Mutations at the interface of an antibody Fv with an ABM domain-containing protein

The antibody covered a patch of its target, an ABM domain-containing protein, where helices lie beside a strand and a loop, presenting hydrophobic, polar and acidic side chains. All structures and effects below came from a structure prediction model rather than from measurement, and real binding may differ.

Target sequence: MIIIHAIFQVDPAKQQSFLEEIQPLIHSSREESGNVSYDLYKDTEKENVYMMVEVWKDEEAVASHNTSEHFTSFVSKAKQYLTAPLDIKAYNGELVK

Starting Fv: VH: QVQLQESGPGLVKPSETLSLTCTVSGFFEPGAYLHWVRQAPGKGLEWLGVIFGDIFTNYNTPFTSRLTISVDTSKNQFSLKLSSVTAADTAVYYCARTKAISSFHWGQGTLVTVSS VL: EIVLTQSPDFQSVTPKEKVTITCRASQSVSTSLHWYQQKPDQSPKLLIKHINTLASGIPSRFSGSGSGTDFTLTINSLEAEDAATYYCQQASLFTSTFGQGTKLEIK

Here is the predicted structure of the unmutated complex.
């Protein structure tokens, strides 16, 4: 399985618009057959910092996600909401429990 | 079928900025990972960095202060800028494309010589 | 950062002999380890993808094996055209690294 952590540093003035814009991405990503989970979390200590935690079956699922309309539509708009580049980490692993 | 072709000046003066463009022929996928790799004369392959969409770049650690990779989707191009070059930056520069963690699809390479 | 160390750096070999090139990773690597052949003035040519899958058009005398940190490229019954430099590559979603290369020459 592929696990992705994507950290968003969001412009405080645009936080509500960011949260509205990302909802279609989340919903559609969960409907992809290769998606195990797709969840957005807010950092409890750093205001305006969010992390997407994604779990995918394999690298082909990630590649399919990266070319999807819901992903490319969000990516085309994402830069306007952010105060820093995305911080992305990816892992290969298996569910233990 | 995707083909990649590097272009740019073959000669750059020390302390100036090396600038190269890679043109992607055929289908240009916005979800592809686009890489630069170089090879100094008689040396091995050195990965420089990657760009994904217009939102994410990652550079090899020695290059983080000098390297910029950018994309122009309207022209099916991505580019490399390496500032403050020295003779040590003389190399064949390759662009490459991959999907996720697959092997690279390589361009033909272009020699850039750094000399006064 | 993952460092790939190939062995040997250089080998002079006789045609029809078996050749083994090793690639050792500084950390465990999943299935995204690839092998390339490069001849002078050419781009790297894919030989083996994902540890052990032969790339299209590559002769069956080439094979790959390994797991974790230790990987091997094997050439059974070397041919004169196999004189080249060989590289292992570790590819991830956001980075890549190459071994330093192994140059094979024909005696």
């Amino acid at each position: 399985m592929i696990i992705i952590h994507a950290i968003f540093q969001v412009d405080p003035a645009k936080q509500q618009s960011f949260l509205e814009e990302i909802q279609p991405l989340i919903h559609s990503s969960r409907e992809e057959s290769g998606n195990v989970s797709y969840d957005l979390y807010k950092d409890t200590e750093k205001e305006n910092v969010y992390m997407m935690v994604e779990v995918w079956k394999d690298e082909e699922a990630v590649a399919s996600h990266n070319t999807s309309e819901h992903f490319t539509s969000f990516v085309s708009k994402a830069k306007q909401y952010l105060t820093a580049p995305l911080d992305i980490k990816a892992y290969n692993g298996e569910l233990v429990k | 079928q995707v083909q990649l072709q590097e272009s740019g000046p073959g000669l750059v003066k020390p302390s100036e900025t090396l600038s190269l463009t890679c043109t992607v022929s055929g289908f240009f996928e916005p979800g592809a990972y686009l890489h630069w790799v170089r090879q100094a004369p008689g040396k091995g392959l050195e990965w420089l960095g990657v760009i994904f969409g217009d939102i994410f770049t990652n550079y090899n650690t020695p290059f983080t202060s000098r390297l910029t990779i950018s994309v122009d989707t309207s022209k099916n191009q991505f580019s490399l800028k390496l500032s403050s070059v020295t003779a040590a930056d003389t190399a064949v520069y390759y662009c490459a494309r991959t999907k996720a963690i697959s092997s690279f699809h390589w361009g033909q390479g272009t020699l850039v010589t750094v000399s006064s | 950062e993952i460092v790939l160390t190939q062995s040997p750096d250089f080998q002079s070999v006789t045609p029809k002999e078996k050749v083994t090139i090793t690639c050792r990773a500084s950390q465990s690597v999943s299935t995204s380890l690839h092998w390339y052949q490069q001849k002078p003035d050419q781009s790297p040519k894919l030989l083996i993808k994902h540890i052990n899958t032969l790339a299209s058009g590559i002769p069956s005398r080439f094979s790959g094996s390994g797991s974790g940190t230790d990987f091997t490229l094997t050439i059974n019954s070397l041919e004169a055209e196999d004189a080249a430099t060989y590289y292992c590559q570790q590819a991830s979603l956001f980075t890549s690294t190459f071994g330093q290369g192994t140059k094979l020459e024909i005696k």

Antibody residues carry the prefix H: (heavy chain) or L: (light chain), and target residues carry none. Numbering is sequential along each chain. Each step was made on, and compared with, the best design so far, called the template.

Step 1 introduced H:F52L + H:I55G into CDR-H2, where H:Phe52 lay against Asn66 and Phe71, and H:Ile55 against Val75 and Leu86. Predicted binding was far weaker. The variant could not be placed reliably, perhaps because shrinking both side chains removed too much hydrophobic surface.

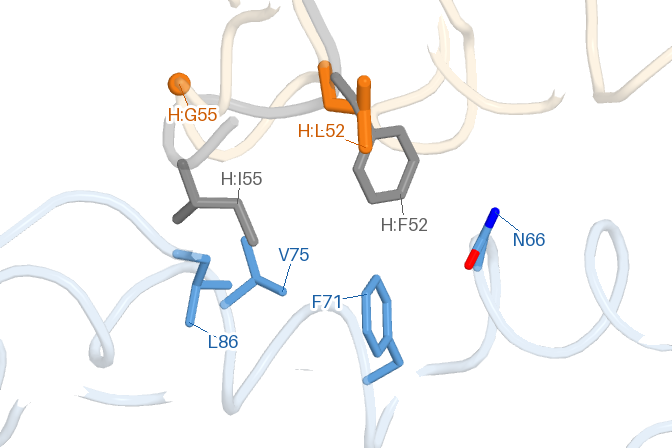
H:F52L + H:I55G laid onto the template pose near Asn66, Phe71, Val75 and Leu86, with old side chains gray, new ones orange and target residues blue. In every panel, a dashed line is a polar contact in that particular model; the description keeps to bonds found in a majority of the models.

In step 2, H:I55Y + L:S30Y replaced the isoleucine on Val75 and Leu86 and a CDR-L1 serine that touched Asn92. Predicted affinity fell. The pose was uncertain, so contacts could not show whether either bulky tyrosine fitted poorly.

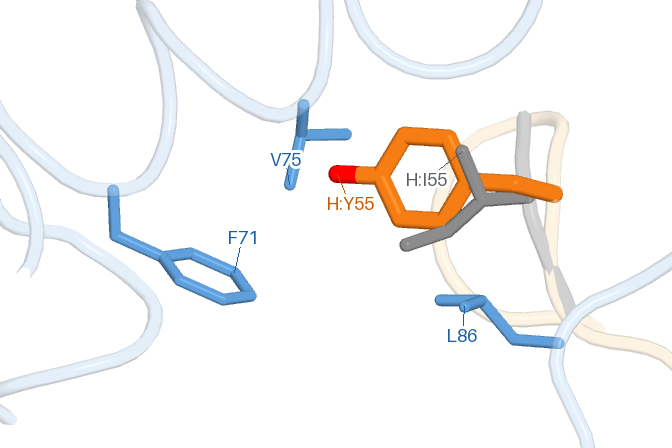
H:I55Y laid onto the template pose beside Phe71, Val75 and Leu86.

Step 3, H:F52K + L:S30R, put positive charges in place of the ring on Asn66 and Phe71 and the serine on Asn92. The pair was expected to hurt greatly. No dependable pose emerged, though burying lysine beside Phe71 would plausibly be costly.

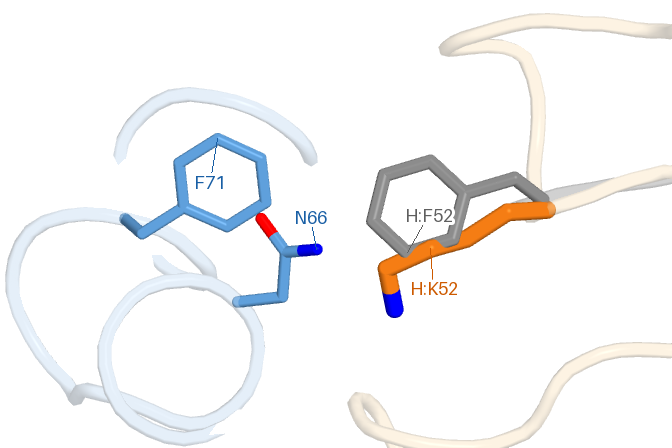
H:F52K with Asn66 and Phe71.

Step 4, H:F52W + H:F56W, enlarged two CDR-H2 rings, the first resting on Asn66 and Phe71 and the second on Ile88. Predicted binding was about the same, and the template was kept. In a shifted pose, H:Trp52 met Phe71, Val75 and Ile88 while H:Trp56 stayed on Ile88, suggesting that this patch accepted larger aromatics without net benefit.

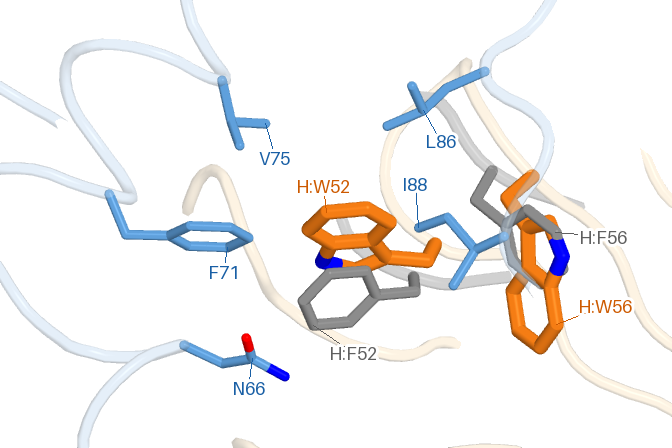
H:F52W + H:F56W among Asn66, Phe71, Val75, Leu86 and Ile88.

Step 5 made H:Y33K + H:G53F. H:Tyr33 in CDR-H1 had hydrogen-bonded to Asn66, whereas H:Gly53 in CDR-H2 had no stable contact. The variant was predicted to bind more tightly and became the template. H:Lys33 only grazed Asn66, but H:Phe53 settled on Thr72 and Val75, and this added packing may have outweighed the lost bond.

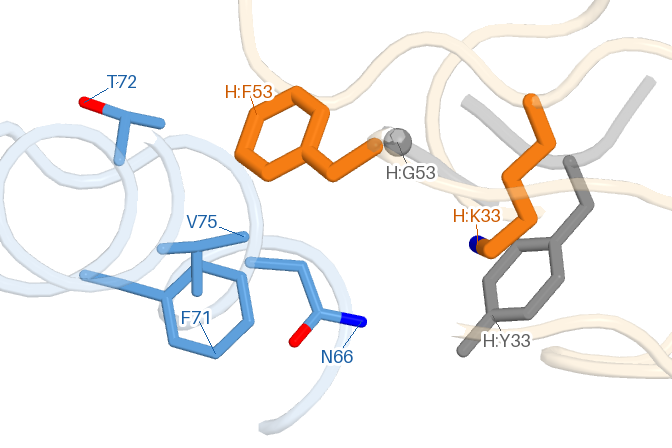
H:Y33K + H:G53F with Asn66, Phe71, Thr72 and Val75.

In step 6, H:G31R + H:F53L changed a CDR-H1 glycine that skimmed Asn66, Thr67 and Thr72, along with the ring on Thr72 and Val75. Predicted affinity fell sharply. H:Arg31 lay against Thr67 and Thr72 and hydrogen-bonded to the Thr67 backbone, while H:Leu53 touched Phe71 and Val75. These contacts did not explain the loss.

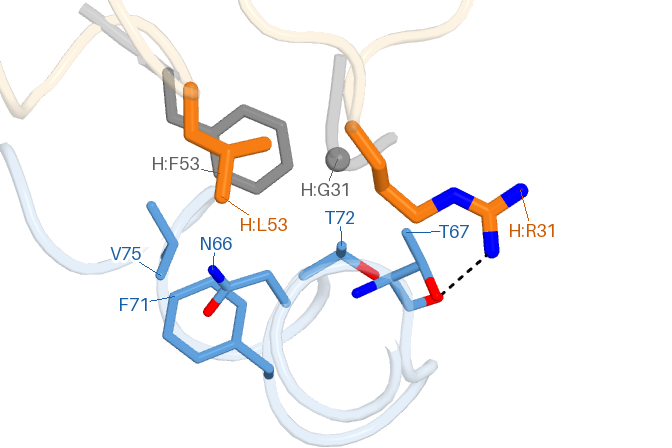
H:G31R + H:F53L beside Asn66, Thr67, Phe71, Thr72 and Val75.

Step 7, H:F52I + H:K99G, replaced the ring on Asn66 and Phe71 and a CDR-H3 lysine with no lasting target contact. It was predicted to diminish binding greatly. Neither new residue engaged the target, and H:Ala100 left Ala63. The shorter, branched isoleucine probably lacked the ring's reach, and glycine may also have loosened CDR-H3.

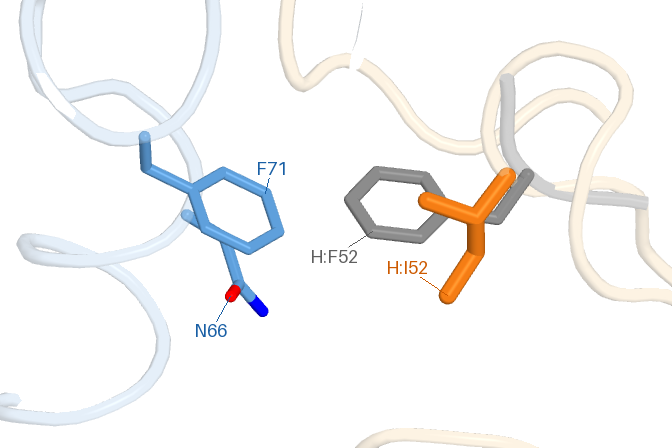
H:F52I with Asn66 and Phe71.

Step 8 applied H:F52L + H:I55G to the current template. Here H:Phe52 touched Asn66 and Phe71, while H:Ile55 touched Val75, Lys79 and Leu86 and shared a backbone hydrogen bond with Leu86. Predicted binding was again far weaker. The pose was unreliable, suggesting that H:Phe53 could not compensate for its smaller neighbours.

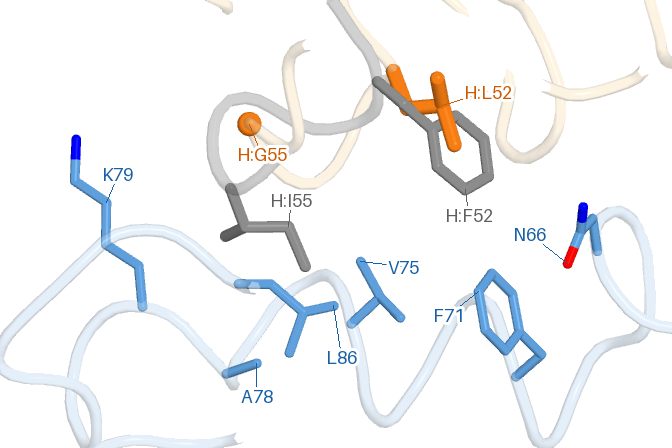
H:F52L + H:I55G laid onto the template pose near Asn66, Phe71, Val75, Lys79 and Leu86.

Step 9, H:K33Y + L:S32R, altered the lysine grazing Asn66 and a CDR-L1 serine at the fringe of Glu59. Predicted affinity was essentially unchanged, and the template stayed. Tyrosine regained its hydrogen bond to Asn66, arginine formed a salt bridge with Glu59, and H:Ile101 reached Glu60. Losing the Leu86 backbone bond, the Ala63 contact and a hydrogen bond from L:Ser30 to Glu59 may have cancelled these gains.

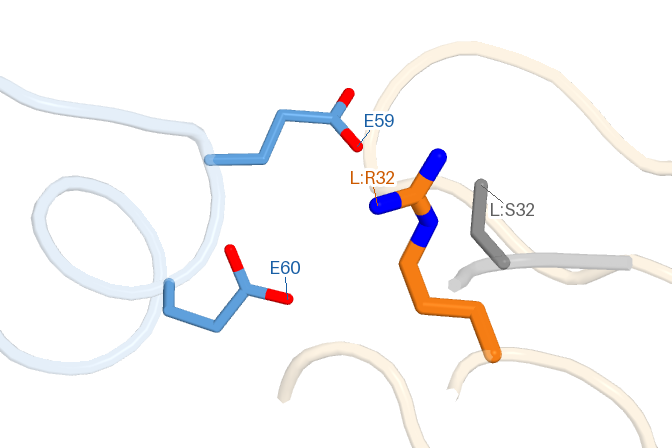
L:S32R with Glu59 and Glu60.

In step 10, H:G31S + L:S32R replaced the glycine skimming Asn66, Thr67 and Thr72 and the serine near Glu59. This variant was predicted to bind more weakly. H:Ser31 touched Thr67 and L:Arg32 paired with Glu59, but the Ala63 contact and the L:Ser30 bond were again lost. Those losses, or a backbone preference for glycine, could have been responsible.

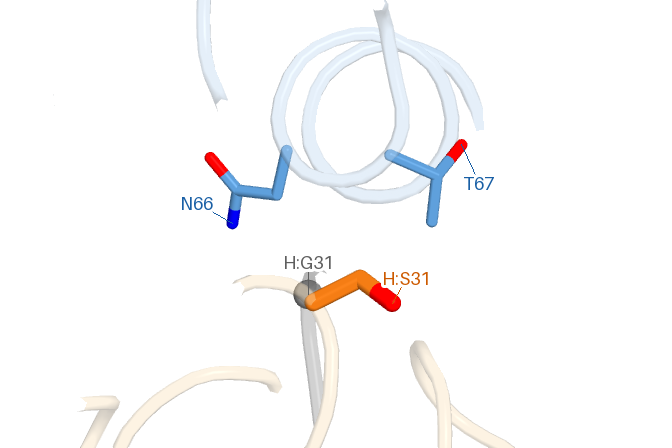
H:G31S beside Asn66 and Thr67.

Step 11, H:F53P + L:S32R, exchanged the ring on Thr72 and Val75 and the same serine near Glu59. Predicted affinity rose, and the variant became the template. L:Arg32 lay along Glu59 and formed a salt bridge with Glu60, H:Ile101 reached Glu60, and L:Leu93 gained a backbone hydrogen bond to Glu59. Proline made no stable contact, and the Leu86 backbone bond, the L:Ser30 bond and the H:Phe56 contact with Ile88 disappeared. Closer engagement of the acidic pair apparently outweighed these losses.

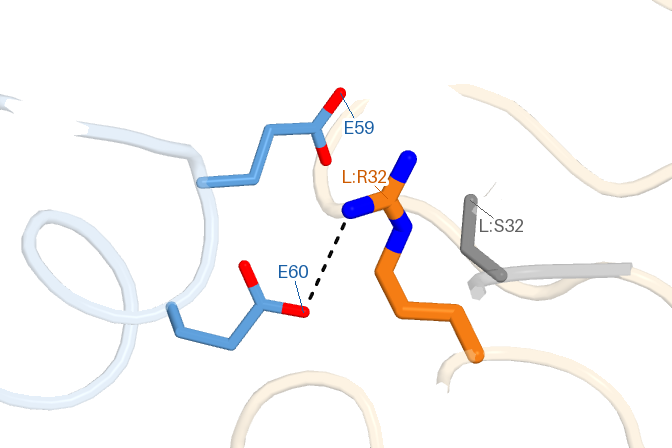
L:S32R next to Glu59 and Glu60.

Step 12, H:P53F + L:S92F, changed the unengaged proline and a CDR-L3 serine that brushed Glu59. It was predicted to boost binding, and both mutations were carried forward. The pose shifted, with H:Phe53 on Phe71, Thr72 and Val75, and L:Phe92 on Ile2, Glu59 and Asn92. CDR-H2 recovered its Leu86 and Ile88 contacts, although H:Asp54 lost a salt bridge with Lys79 and L:Leu93 left Val62 and Ala63. The two rings probably buried more surface, but their contributions could not be separated.

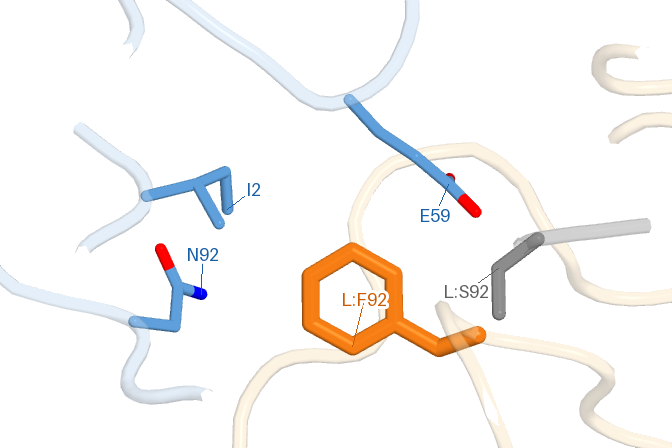
L:S92F with Ile2, Glu59 and Asn92.

In step 13, H:G31S + H:F52I replaced the glycine lightly touching Asn66 and Thr67 and the ring on Asn66 and Phe71. The combination was expected to hurt. Serine met Thr67, but isoleucine found no steady partner and the Leu86 backbone bond broke. Regaining the Lys79 salt bridge and a contact between L:Phe94 and Ala90 seemingly did not make up the difference.

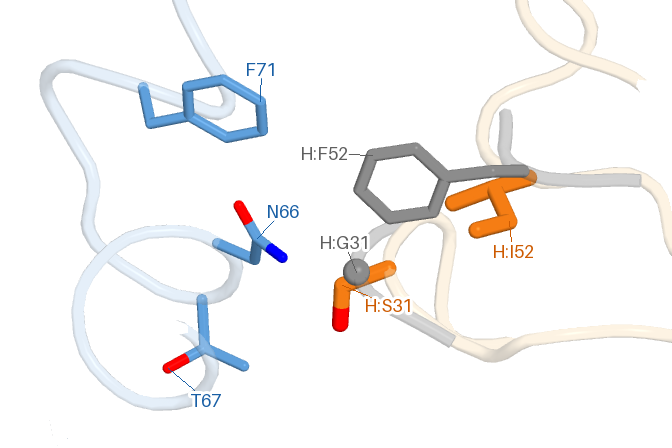
H:G31S + H:F52I near Asn66, Thr67 and Phe71.

Step 14 made H:F53H + L:L93Y. H:Phe53 had covered Phe71, Thr72 and Val75, while L:Leu93 in CDR-L3 had touched Ile2 and Glu59, with a backbone hydrogen bond to the latter. Predicted binding was much weaker. Histidine retained only Val75, tyrosine moved to Ile4, Val62 and Ala90, and L:Ser30 bonded to Glu59 again. The more polar histidine, the loss of leucine's hold on Glu59, or both may have been the cause.

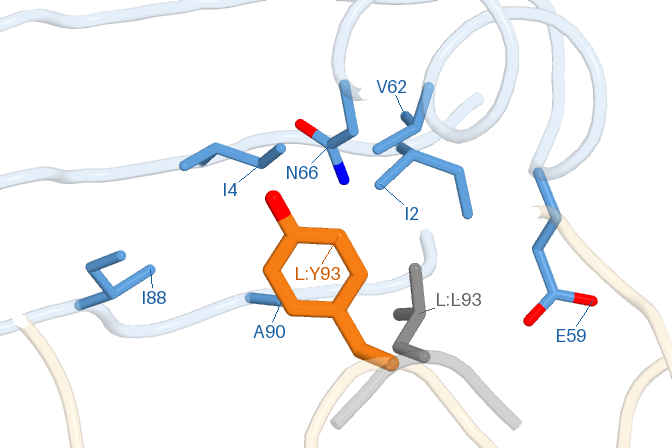
L:L93Y among Ile2, Ile4, Glu59, Val62 and Ala90.

Step 15, H:F52V + L:F92I, substituted branched aliphatic residues for the ring on Asn66 and Phe71 and the ring on Ile2, Glu59 and Asn92. Predicted affinity fell steeply. Valine made no stable contact, isoleucine only brushed Glu59, and H:Ile101 left Glu59. Both replacements were probably too short, a deficit that renewed contacts with Lys79 and Val62 did not appear to offset.

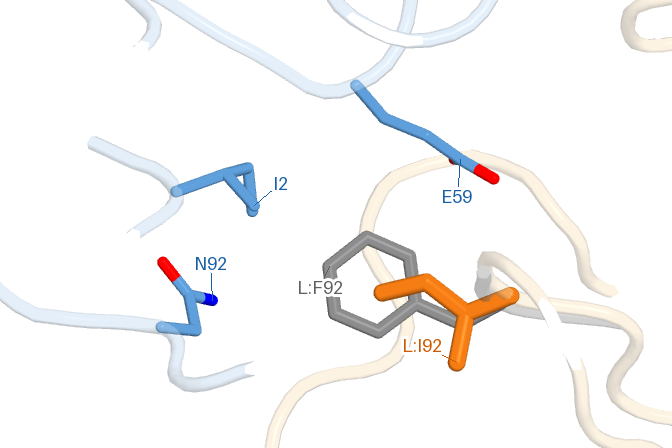
L:F92I with Ile2, Glu59 and Asn92.

The best design was the template from step 12, carrying H:Y33K + H:G53F + L:S32R + L:S92F. Its predicted binding was far stronger than that of the starting Fv, and its interface was modelled with confidence.

Final Fv: VH: QVQLQESGPGLVKPSETLSLTCTVSGFFEPGAKLHWVRQAPGKGLEWLGVIFFDIFTNYNTPFTSRLTISVDTSKNQFSLKLSSVTAADTAVYYCARTKAISSFHWGQGTLVTVSS VL: EIVLTQSPDFQSVTPKEKVTITCRASQSVSTRLHWYQQKPDQSPKLLIKHINTLASGIPSRFSGSGSGTDFTLTINSLEAEDAATYYCQQAFLFTSTFGQGTKLEIK

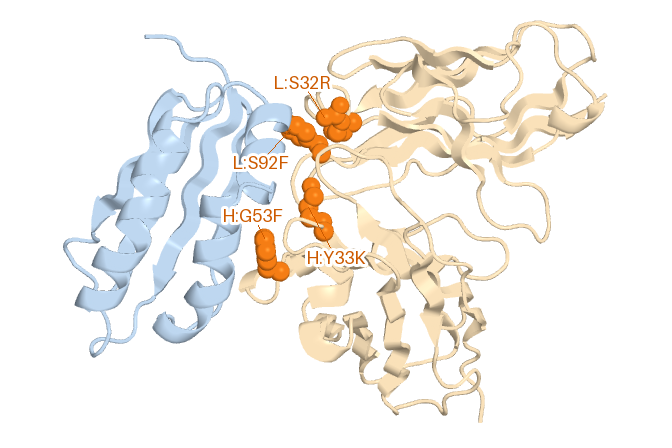
The final complex, with the target pale blue, the antibody pale orange and side chains that differ from the start as orange spheres.

Overall, the predictions favored a hydrophobic CDR-H2: an aromatic at H:52 against Phe71, isoleucine at H:55 on Val75 and Leu86, and an aromatic at H:56 on Ile88. Phenylalanine at H:53 extended this patch over Thr72, although one improved template had proline there. In the light chain, they favored arginine at L:32 beside Glu59 and Glu60 (paired with Glu59 in the final model), with phenylalanine at L:92 and leucine at L:93 over Ile2 and Glu59. H:Ile101 rested on the same acidic pair. Every step combined two mutations, so these preferences are inferences, and variants gaining the arginine fared better, worse or the same depending on the accompanying mutation. The predictions argued against non-aromatic residues at H:52, glycine or tyrosine at H:55, bulky residues at L:30, and replacing H:Gly31.